# Designing a minibinder for a bacterial DEAD/DEAH box helicase

The target is a bacterial DEAD/DEAH box helicase, or possibly one domain of it.

Target sequence: MPPMSELPIHAALPELLSALSRHNNVVLQAPPGAGKTTVVPLALLDSDWLGERKIIMLEPRRLAARSAAARMAELLGEPVGETVGYQIRAERKSSKHTRILVVTEGILTRLLQSDPELASTALVIFDEFHERSLQGDLSLALCLQSQDYLRDDLKLLVMSATLETEAVAGLLGDAPVVTSEGRSFPVHIHYLPHQQVPDDQRQLPALMARKIVEMMDSESGSLLAFLPGVGEIKRLEELLRATLISRDDIDIAPLYGDLSKQQQDAAIAPSPAGRRKIVLATKLDQAIDSSGIRTLRLRRRRKKPQPSS

Starting binder sequence: MDEELEKAMEEIAKAKDFKDLLKKLKKFKKELMKEIEKLKGLSPEERKEVREEIKEEWQKVINKVVERFLQ

Here is the predicted structure of the unmutated complex.
Amino acid sequence: MPPMSELPIHAALPELLSALSRHNNVVLQAPPGAGKTTVVPLALLDSDWLGERKIIMLEPRRLAARSAAARMAELLGEPVGETVGYQIRAERKSSKHTRILVVTEGILTRLLQSDPELASTALVIFDEFHERSLQGDLSLALCLQSQDYLRDDLKLLVMSATLETEAVAGLLGDAPVVTSEGRSFPVHIHYLPHQQVPDDQRQLPALMARKIVEMMDSESGSLLAFLPGVGEIKRLEELLRATLISRDDIDIAPLYGDLSKQQQDAAIAPSPAGRRKIVLATKLDQAIDSSGIRTLRLRRRRKKPQPSS
Amino acid sequence: MDEELEKAMEEIAKAKDFKDLLKKLKKFKKELMKEIEKLKGLSPEERKEVREEIKEEWQKVINKVVERFLQ
Repeated sequence: MPPMSELPIHAALPELLSALSRHNNVVLQAPPGAGKTTVVPLALLDSDWLGERKIIMLEPRRLAARSAAARMAELLGEPVGETVGYQIRAERKSSKHTRILVVTEGILTRLLQSDPELASTALVIFDEFHERSLQGDLSLALCLQSQDYLRDDLKLLVMSATLETEAVAGLLGDAPVVTSEGRSFPVHIHYLPHQQVPDDQRQLPALMARKIVEMMDSESGSLLAFLPGVGEIKRLEELLRATLISRDDIDIAPLYGDLSKQQQDAAIAPSPAGRRKIVLATKLDQAIDSSGIRTLRLRRRRKKPQPSS
Repeated sequence: MDEELEKAMEEIAKAKDFKDLLKKLKKFKKELMKEIEKLKGLSPEERKEVREEIKEEWQKVINKVVERFLQ
């Protein structure tokens, strides 16, 4: 099933492609879950203004950059580092064949220091610009000046989820604003009765294991569970592996900062066809920015355990 | 290079915040474009040399911004 054709961003693609063909600076406003982070860079690979040059895309977080690159590469049927690569502090997967390089903001400023004209770059995409940061703002300002002085063919695309996109367009010199009116997927929030929530947090993993198994049996898709700490994740992982030993279609993937790169990559990577995944995480923003596109069923069916801790 | 351009570059190092930095970068742009305009009529070889000078001056500005704001 080609899920890319079902994402809300597809309705905005013709207007976005037209805007980028006629303007160097464009703003895309699209709500979360519209698919902009993965769909937009891939759709731009066939643009005639790209030539032999590359697309650089900024993500605000290292895990978001790795996850976006992994998702785009998977959609192309390639390993990361071929057409789509990433570079973050202390880690790089790219090659001479890379056409989309996903970076964190510090990497872009270093590229500008060594190559003020970004000679091999046709487009810089500033993703998640609504999160605003000093380094992201500085990078945009520097790219605008490089565009003025050295690269009148350099394109800049700012992608944001918020309605403040008109102010951003003003910074970019009356850049056109393309809006995606994404379809919101229903979110159903269910709370456990207060009496069912244990006072002793040591009992939390056993409760969660039972609820997770119940949900995997009654619902389809993958599941994301949040826990307060690494100890709880390890205990829950043990319980789930024991309980689900007969289910070879379900992968269990913990996600926290002390894991090896291979273990983090396994949690972030999309599940192969026919498989489901249970991700066990401590922080939402370390895991979600890249993985929330295809498997949002956890958000519709399960309240985060202990949402107000 | 021109005294006004050097003054604009020094002001970038003194920028107080991002809004002030944008203002000072705009002034640097204005002064740099004035210097470029004075060089109209240059040969292709001269234009290449001027472009390299612009790249070098812009690189100096980028380094000052990184040192000031991203250390």

Every structure and every effect on binding described here is computed by a prediction model, not measured in a laboratory.

## Ile62 to Phe

Is the binder worse after Ile62 to Phe than the starting design, our first template? Yes, it is predicted to bind far worse. Ile62, on helix 3, nestles among target residues Leu112, Gln113, Pro116 and Leu142. With Phe, no reliable binding arrangement emerges. Both side chains are hydrophobic, so the ring's size and shape are the likely trouble.

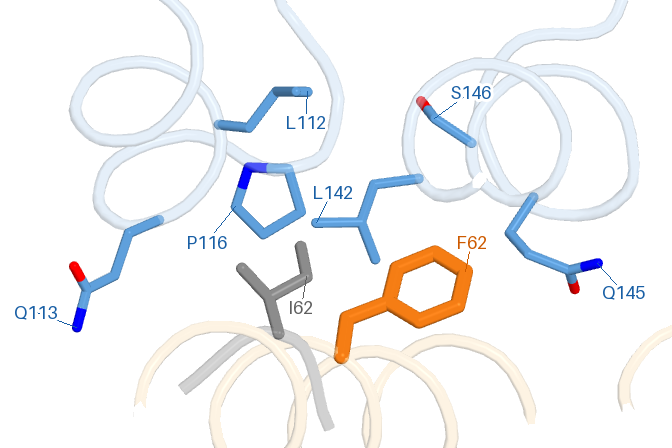
Ile62 to Phe, with the old side chain gray, the new one orange, and target residues including Leu112, Gln113, Pro116 and Leu142 blue. Throughout, dashed lines are the polar contacts of just the one model drawn; the description keeps to bonds found in a majority of the models.

## Leu32 to Trp, Val66 to Leu, Phe69 to Val

True or false: this triple variant binds less tightly than the template. True, predicted binding falls sharply. In the template, Leu32 on helix 2 meets target Tyr149, while on helix 3 Val66 meets target Gln113 and Phe69 covers target Leu134 and Leu138. Enlarging two side chains and shrinking the third may spoil the fit, but the variant's placement is too uncertain to tell.

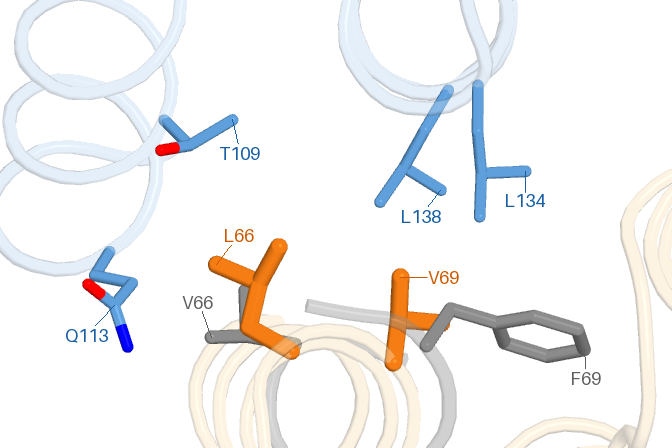
Val66 to Leu and Phe69 to Val, with target Thr109, Gln113, Leu134 and Leu138.

## Arg51 to Phe, Ile62 to Asn, Leu70 to Thr

Do these three mutations make a weaker or stronger partner? Much weaker, the prediction suggests, with no dependable complex. Arg51 forms a salt bridge with target Glu117 and a hydrogen bond to the backbone of target Leu150, and Phe can do neither. Further along helix 3, Asn brings polarity into Ile62's niche, and Thr shortens a side chain that reached target Thr109, Gln135 and Leu138.

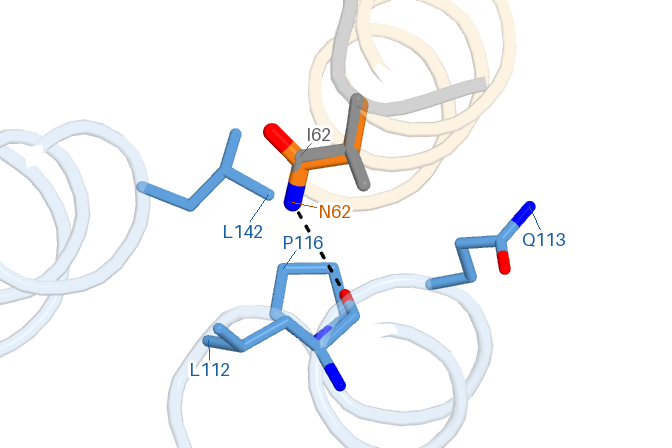
Ile62 to Asn, with target Leu112, Gln113, Pro116 and Leu142.

## Phe18 to Leu, Lys55 to His, Asn63 to Ser

Should this combination be considered a gain-of-binding variant? No, it loses a great deal of predicted binding and cannot be placed reliably. In the template, Phe18 on helix 2 rests on target Asp137 and Ala141. On helix 3, Lys55 pairs with target Glu117 and Asn63 hydrogen-bonds to target Gln113. Each replacement has less reach, and His is mostly uncharged, so any could contribute.

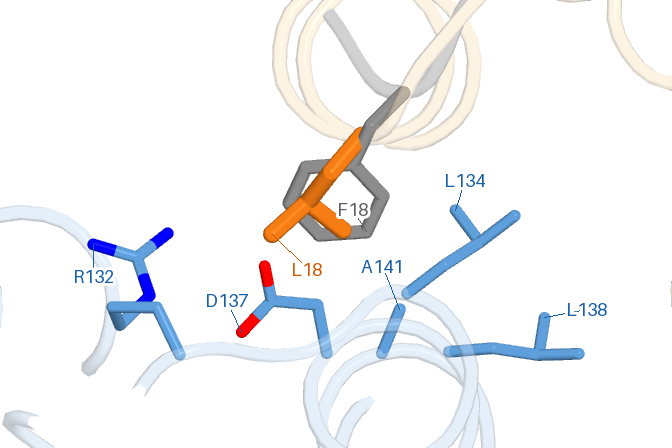
Phe18 to Leu, with target Leu134, Asp137, Leu138 and Ala141.

## Phe18 to Tyr, Lys29 to Leu, Leu32 to Val

Is the binder worse after these three helix 2 mutations? Yes, it is modelled as far worse, with no trustworthy fit. Leu cannot keep Lys29's salt bridge to target Asp148, Val offers target Tyr149 less surface than Leu32 does, and Tyr18 adds a hydroxyl that needs room and a partner. Their effects cannot be separated.

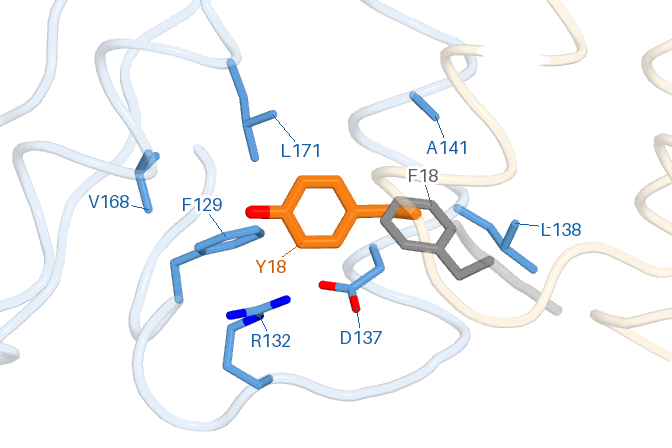
Phe18 to Tyr, with target Asp137, Leu138, Ala141 and Val168.

## Val65 to Ile

True or false: the Val65 to Ile variant binds less tightly than the template. False; it is predicted to bind more tightly, and it becomes the template. Val65, on helix 3, lies against target Leu138 and Leu142, yet the larger Ile only grazes them. Binder Phe18 gains contact with target Leu134, while Lys29 loses its backbone hydrogen bond to target Tyr149 and some packing elsewhere loosens. An extra carbon plausibly suits these hydrophobic surroundings, but the contacts do not clearly explain the gain.

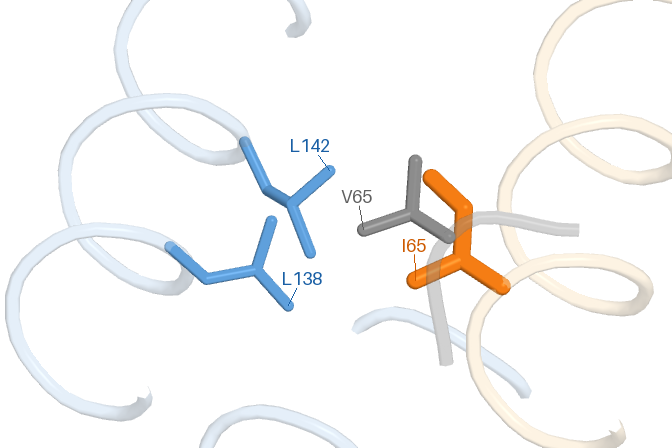
Val65 to Ile, with target Leu138 and Leu142.

## Phe28 to Tyr, Lys55 to Leu, Gln59 to Glu

Is this triple variant a weaker or stronger partner? Far weaker, it appears from the prediction, which finds no convincing complex. Leu55 gives up the salt bridge to target Glu117. Gln59, on helix 3, hydrogen-bonds to the backbone of target Gln113, and Glu lacks its donor group. Tyr28 adds a hydroxyl to a ring touching target Tyr149. The polar losses are plausible causes, though neither is tested alone.

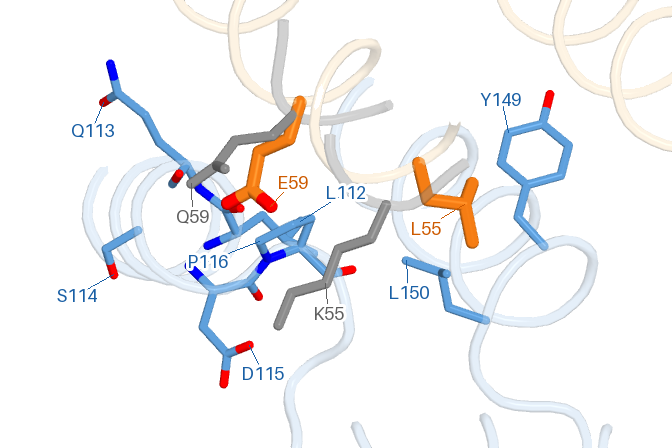
Gln59 to Glu and Lys55 to Leu, overlaid on the template's pose, with target Gln113, Pro116 and Leu150.

## Trp58 to Ser

Should Trp58 to Ser count as a gain-of-binding mutation? No, the computed loss is large, and the binder's position becomes uncertain. From the middle of helix 3, Trp58 spreads across target Leu142, Gln145 and Tyr149 and hydrogen-bonds to target Ser146. Ser is tiny by comparison, so it probably leaves a hole at the heart of the interface.

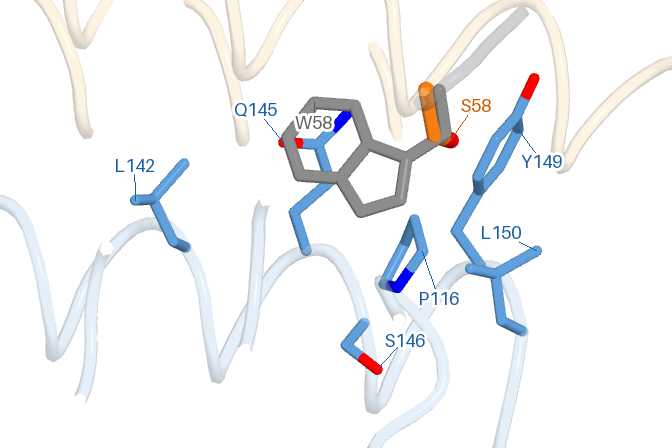
Trp58 to Ser, with target Leu142, Gln145, Ser146 and Tyr149.

## Phe18 to Lys, Gln59 to Ile, Leu70 to Arg

Is the binder worse than the template after these three mutations? Yes, it is expected to bind far worse, and no clear arrangement emerges. Lys puts a charge where Phe18 touches target Leu134 and Leu138, and Arg puts another where Leu70 touches target Thr109 and Gln135. Burying unpaired charges is usually costly, and Ile also lacks the amide that links Gln59 to target Gln113.

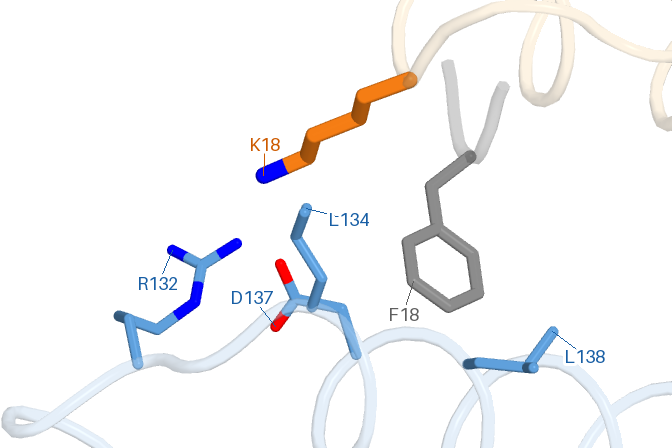
Phe18 to Lys, overlaid on the template's pose, with target Arg132, Leu134, Asp137 and Leu138.

## Leu21 to Met, Phe28 to Met, Ile62 to Asn

True or false: this combination binds less tightly than the template. True, by a wide predicted margin, and with no credible placement. Flexible methionines replace two helix 2 residues, Leu21 against target Leu138 and Phe28 against target Tyr149. Asn62 again appears in a losing variant, which suggests its niche prefers a nonpolar side chain, although both trials include other mutations.

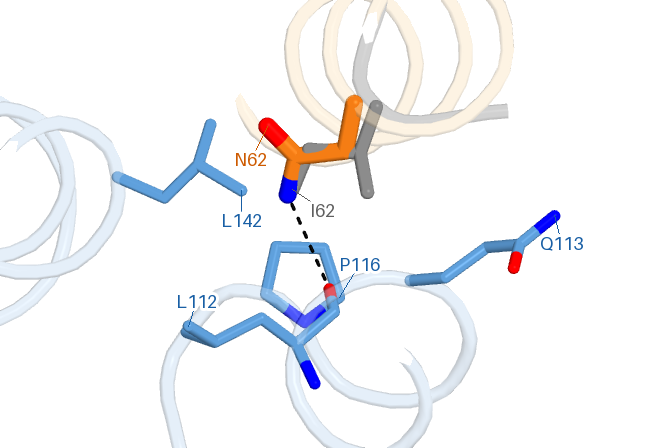
Ile62 to Asn, with target Leu112, Gln113, Pro116 and Leu142.

## Met33 to Arg

Is the Met33 to Arg variant a weaker or stronger partner? Much weaker, according to the model. Met33, on helix 2, leans on target Tyr149, whereas Arg forms a salt bridge with target Asp148. Meanwhile, binder Ile62 gains contact with target Leu142, and Leu21 parts from target Leu138. The salt bridge may not repay the lost packing, since charged groups must shed water to pair, but the contacts hardly explain so large a drop.

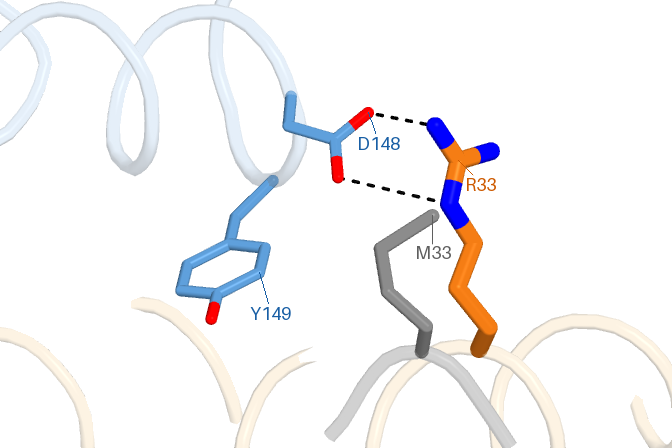
Met33 to Arg, with target Asp148 and Tyr149.

## Phe18 to Trp

Should Phe18 to Trp be considered a gain-of-binding variant? No, predicted binding is about the same, so the template keeps Phe. Trp preserves the contacts with target Leu134 and Leu138 and adds one with target Gln135. This site seems to have room for a larger aromatic ring without rewarding it.

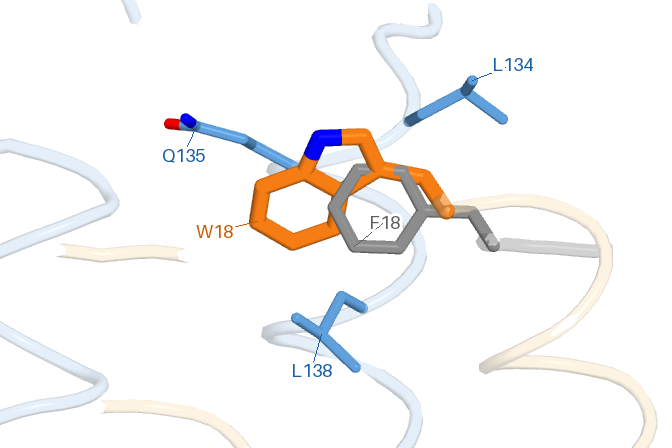
Phe18 to Trp, with target Leu134, Gln135 and Leu138.

## Phe18 to Pro, Leu25 to Asp, Leu70 to Phe

Do these three mutations leave a worse binder than the template? Yes, a far worse one in the prediction. Pro18 still touches target Leu134 and Leu138, and Phe70 adds contact with the latter. Leu25, on helix 2, only brushes the target; Asp there hydrogen-bonds to target Gln145 but sits near the negative target Asp148. Binder Lys29 and Met33 also lose their packing against target Tyr149. Charge repulsion, or proline's strain on a helix, could outweigh the new contacts.

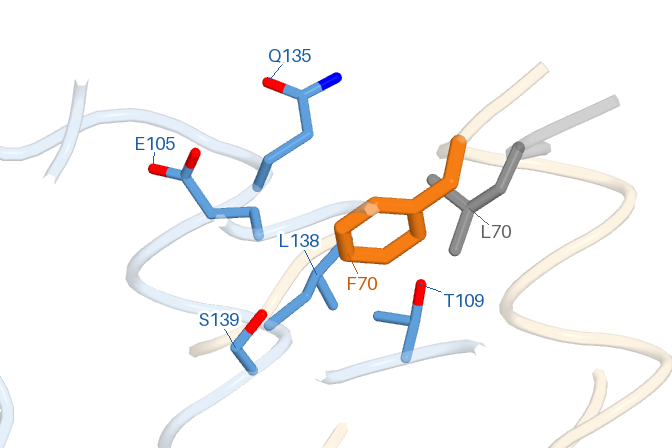
Leu70 to Phe, with target Thr109, Gln135 and Leu138.

## Asp2 to Ser, Leu32 to Ile, Gln71 to Gly

True or false: this triple variant binds less tightly than the template. False; it is computed to bind more tightly, and all three mutations carry forward. Ile32 meets target Tyr149, as Leu did. In the terminal loops, position 2 has no lasting target contact either way, and Gly71 drops a faint touch on target Arg110. Binder Ile62 gains target Leu142 while Leu21 loses target Leu138, but the same exchange accompanies Met33 to Arg, so the improvement remains unexplained.

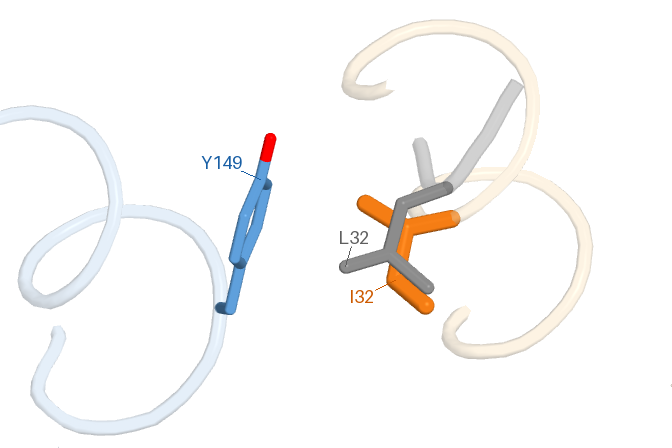
Leu32 to Ile, with target Tyr149.

## Ile36 to Val, Ile62 to Arg, Val66 to Glu

Does this combination make a weaker or stronger partner? Far weaker, the model indicates, with no settled position on the target. Val trims a helix 2 side chain that touches target Tyr149. Arg62 brings length and charge into the largely hydrophobic niche by target Leu112 and Leu142, and Glu66 puts a charge against target Gln113. The charges are the likelier culprits, though neither is isolated.

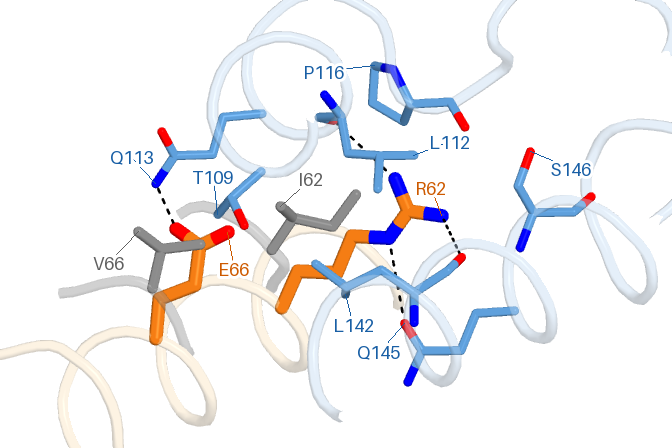
Ile62 to Arg and Val66 to Glu, with target Thr109, Leu112, Gln113 and Leu142.

## Glu6 to Gln, Glu45 to Lys, Phe69 to Leu

Should this trio count as a gain-of-binding variant? Yes, the predicted gain is large, and all three mutations join the template. Position 6 on helix 1 and position 45 on helix 3 make no persistent target contact, and Leu69, like Phe in the preceding template, only skims target Leu134 and Leu138.

The contacts change elsewhere. Binder Met9 reaches target Tyr149, Phe18 reaches target Ala141, and Leu22 reaches target Leu171. Binder Phe28 and Lys29 leave target Tyr149, and Lys29's salt bridge to target Asp148 disappears. The binder may be settling differently, or benefiting from less negative charge near a site with several acidic residues, but no single mutation can take the credit.

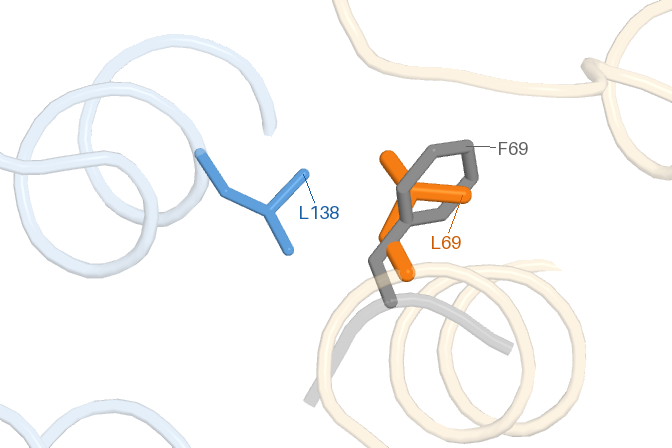
Phe69 to Leu, with target Leu138.

## Leu25 to His, Arg51 to Asp, Lys55 to Met

Is the binder worse after these three mutations? Yes, it is predicted to bind far worse, with no reliable complex. In the template, Arg51 and Lys55 both form salt bridges to target Glu117 and lie against target Leu150. Asp reverses one charge and Met removes the other, probably turning attraction into repulsion. His25, replacing a Leu that rests on target Gln145, may also contribute.

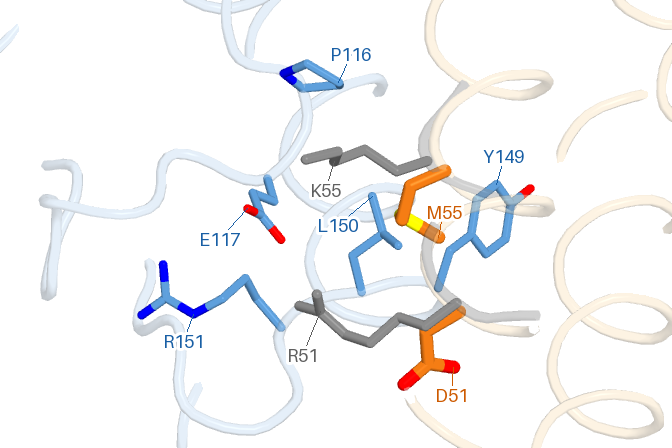
Lys55 to Met and Arg51 to Asp, overlaid on the template's pose, with target Pro116, Glu117 and Leu150.

## What does this target want from a binder?

The best design carries Asp2 to Ser, Glu6 to Gln, Leu32 to Ile, Glu45 to Lys, Val65 to Ile, Phe69 to Leu and Gln71 to Gly. It is predicted to bind far better than the start, through a confidently modelled interface.

Final binder sequence: MSEELQKAMEEIAKAKDFKDLLKKLKKFKKEIMKEIEKLKGLSPKERKEVREEIKEEWQKVINKIVERLLG

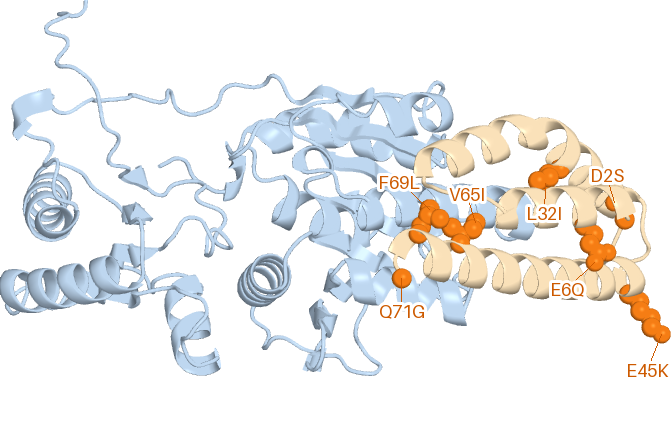
The final complex, with the target pale blue, the binder pale orange, and side chains that differ from the start as orange spheres.

The predictions favor a core on helix 3: a broad Trp58 against target Leu142, Gln145 and Tyr149, a compact, branched Ile62 by target Pro116 and Leu142, and Ile over Val at position 65. Single mutations support each choice.

Around that core, they favor positive Arg51 and Lys55 facing target Glu117, and the amides Gln59 and Asn63 bonding to target Gln113, though this evidence comes from combined mutations. Hydrophobic side chains complete the interface: Met9, Ile32 and Ile36 gather around target Tyr149, while Phe18 and Leu70 cover target Leu134 and Leu138. Trp serves about as well at position 18.

The predictions argue against shrinking Trp58 to Ser, placing Phe at 62, or trading Met33 for Arg. Less directly, they discourage polar residues at 62, charges at 18, 66 or 70, and acidic side chains near target Glu117 or Asp148. The predicted gains all leave Trp58, Ile62 and the polar links of helix 3 in place, and involve only hydrophobic swaps around them or changes away from the interface.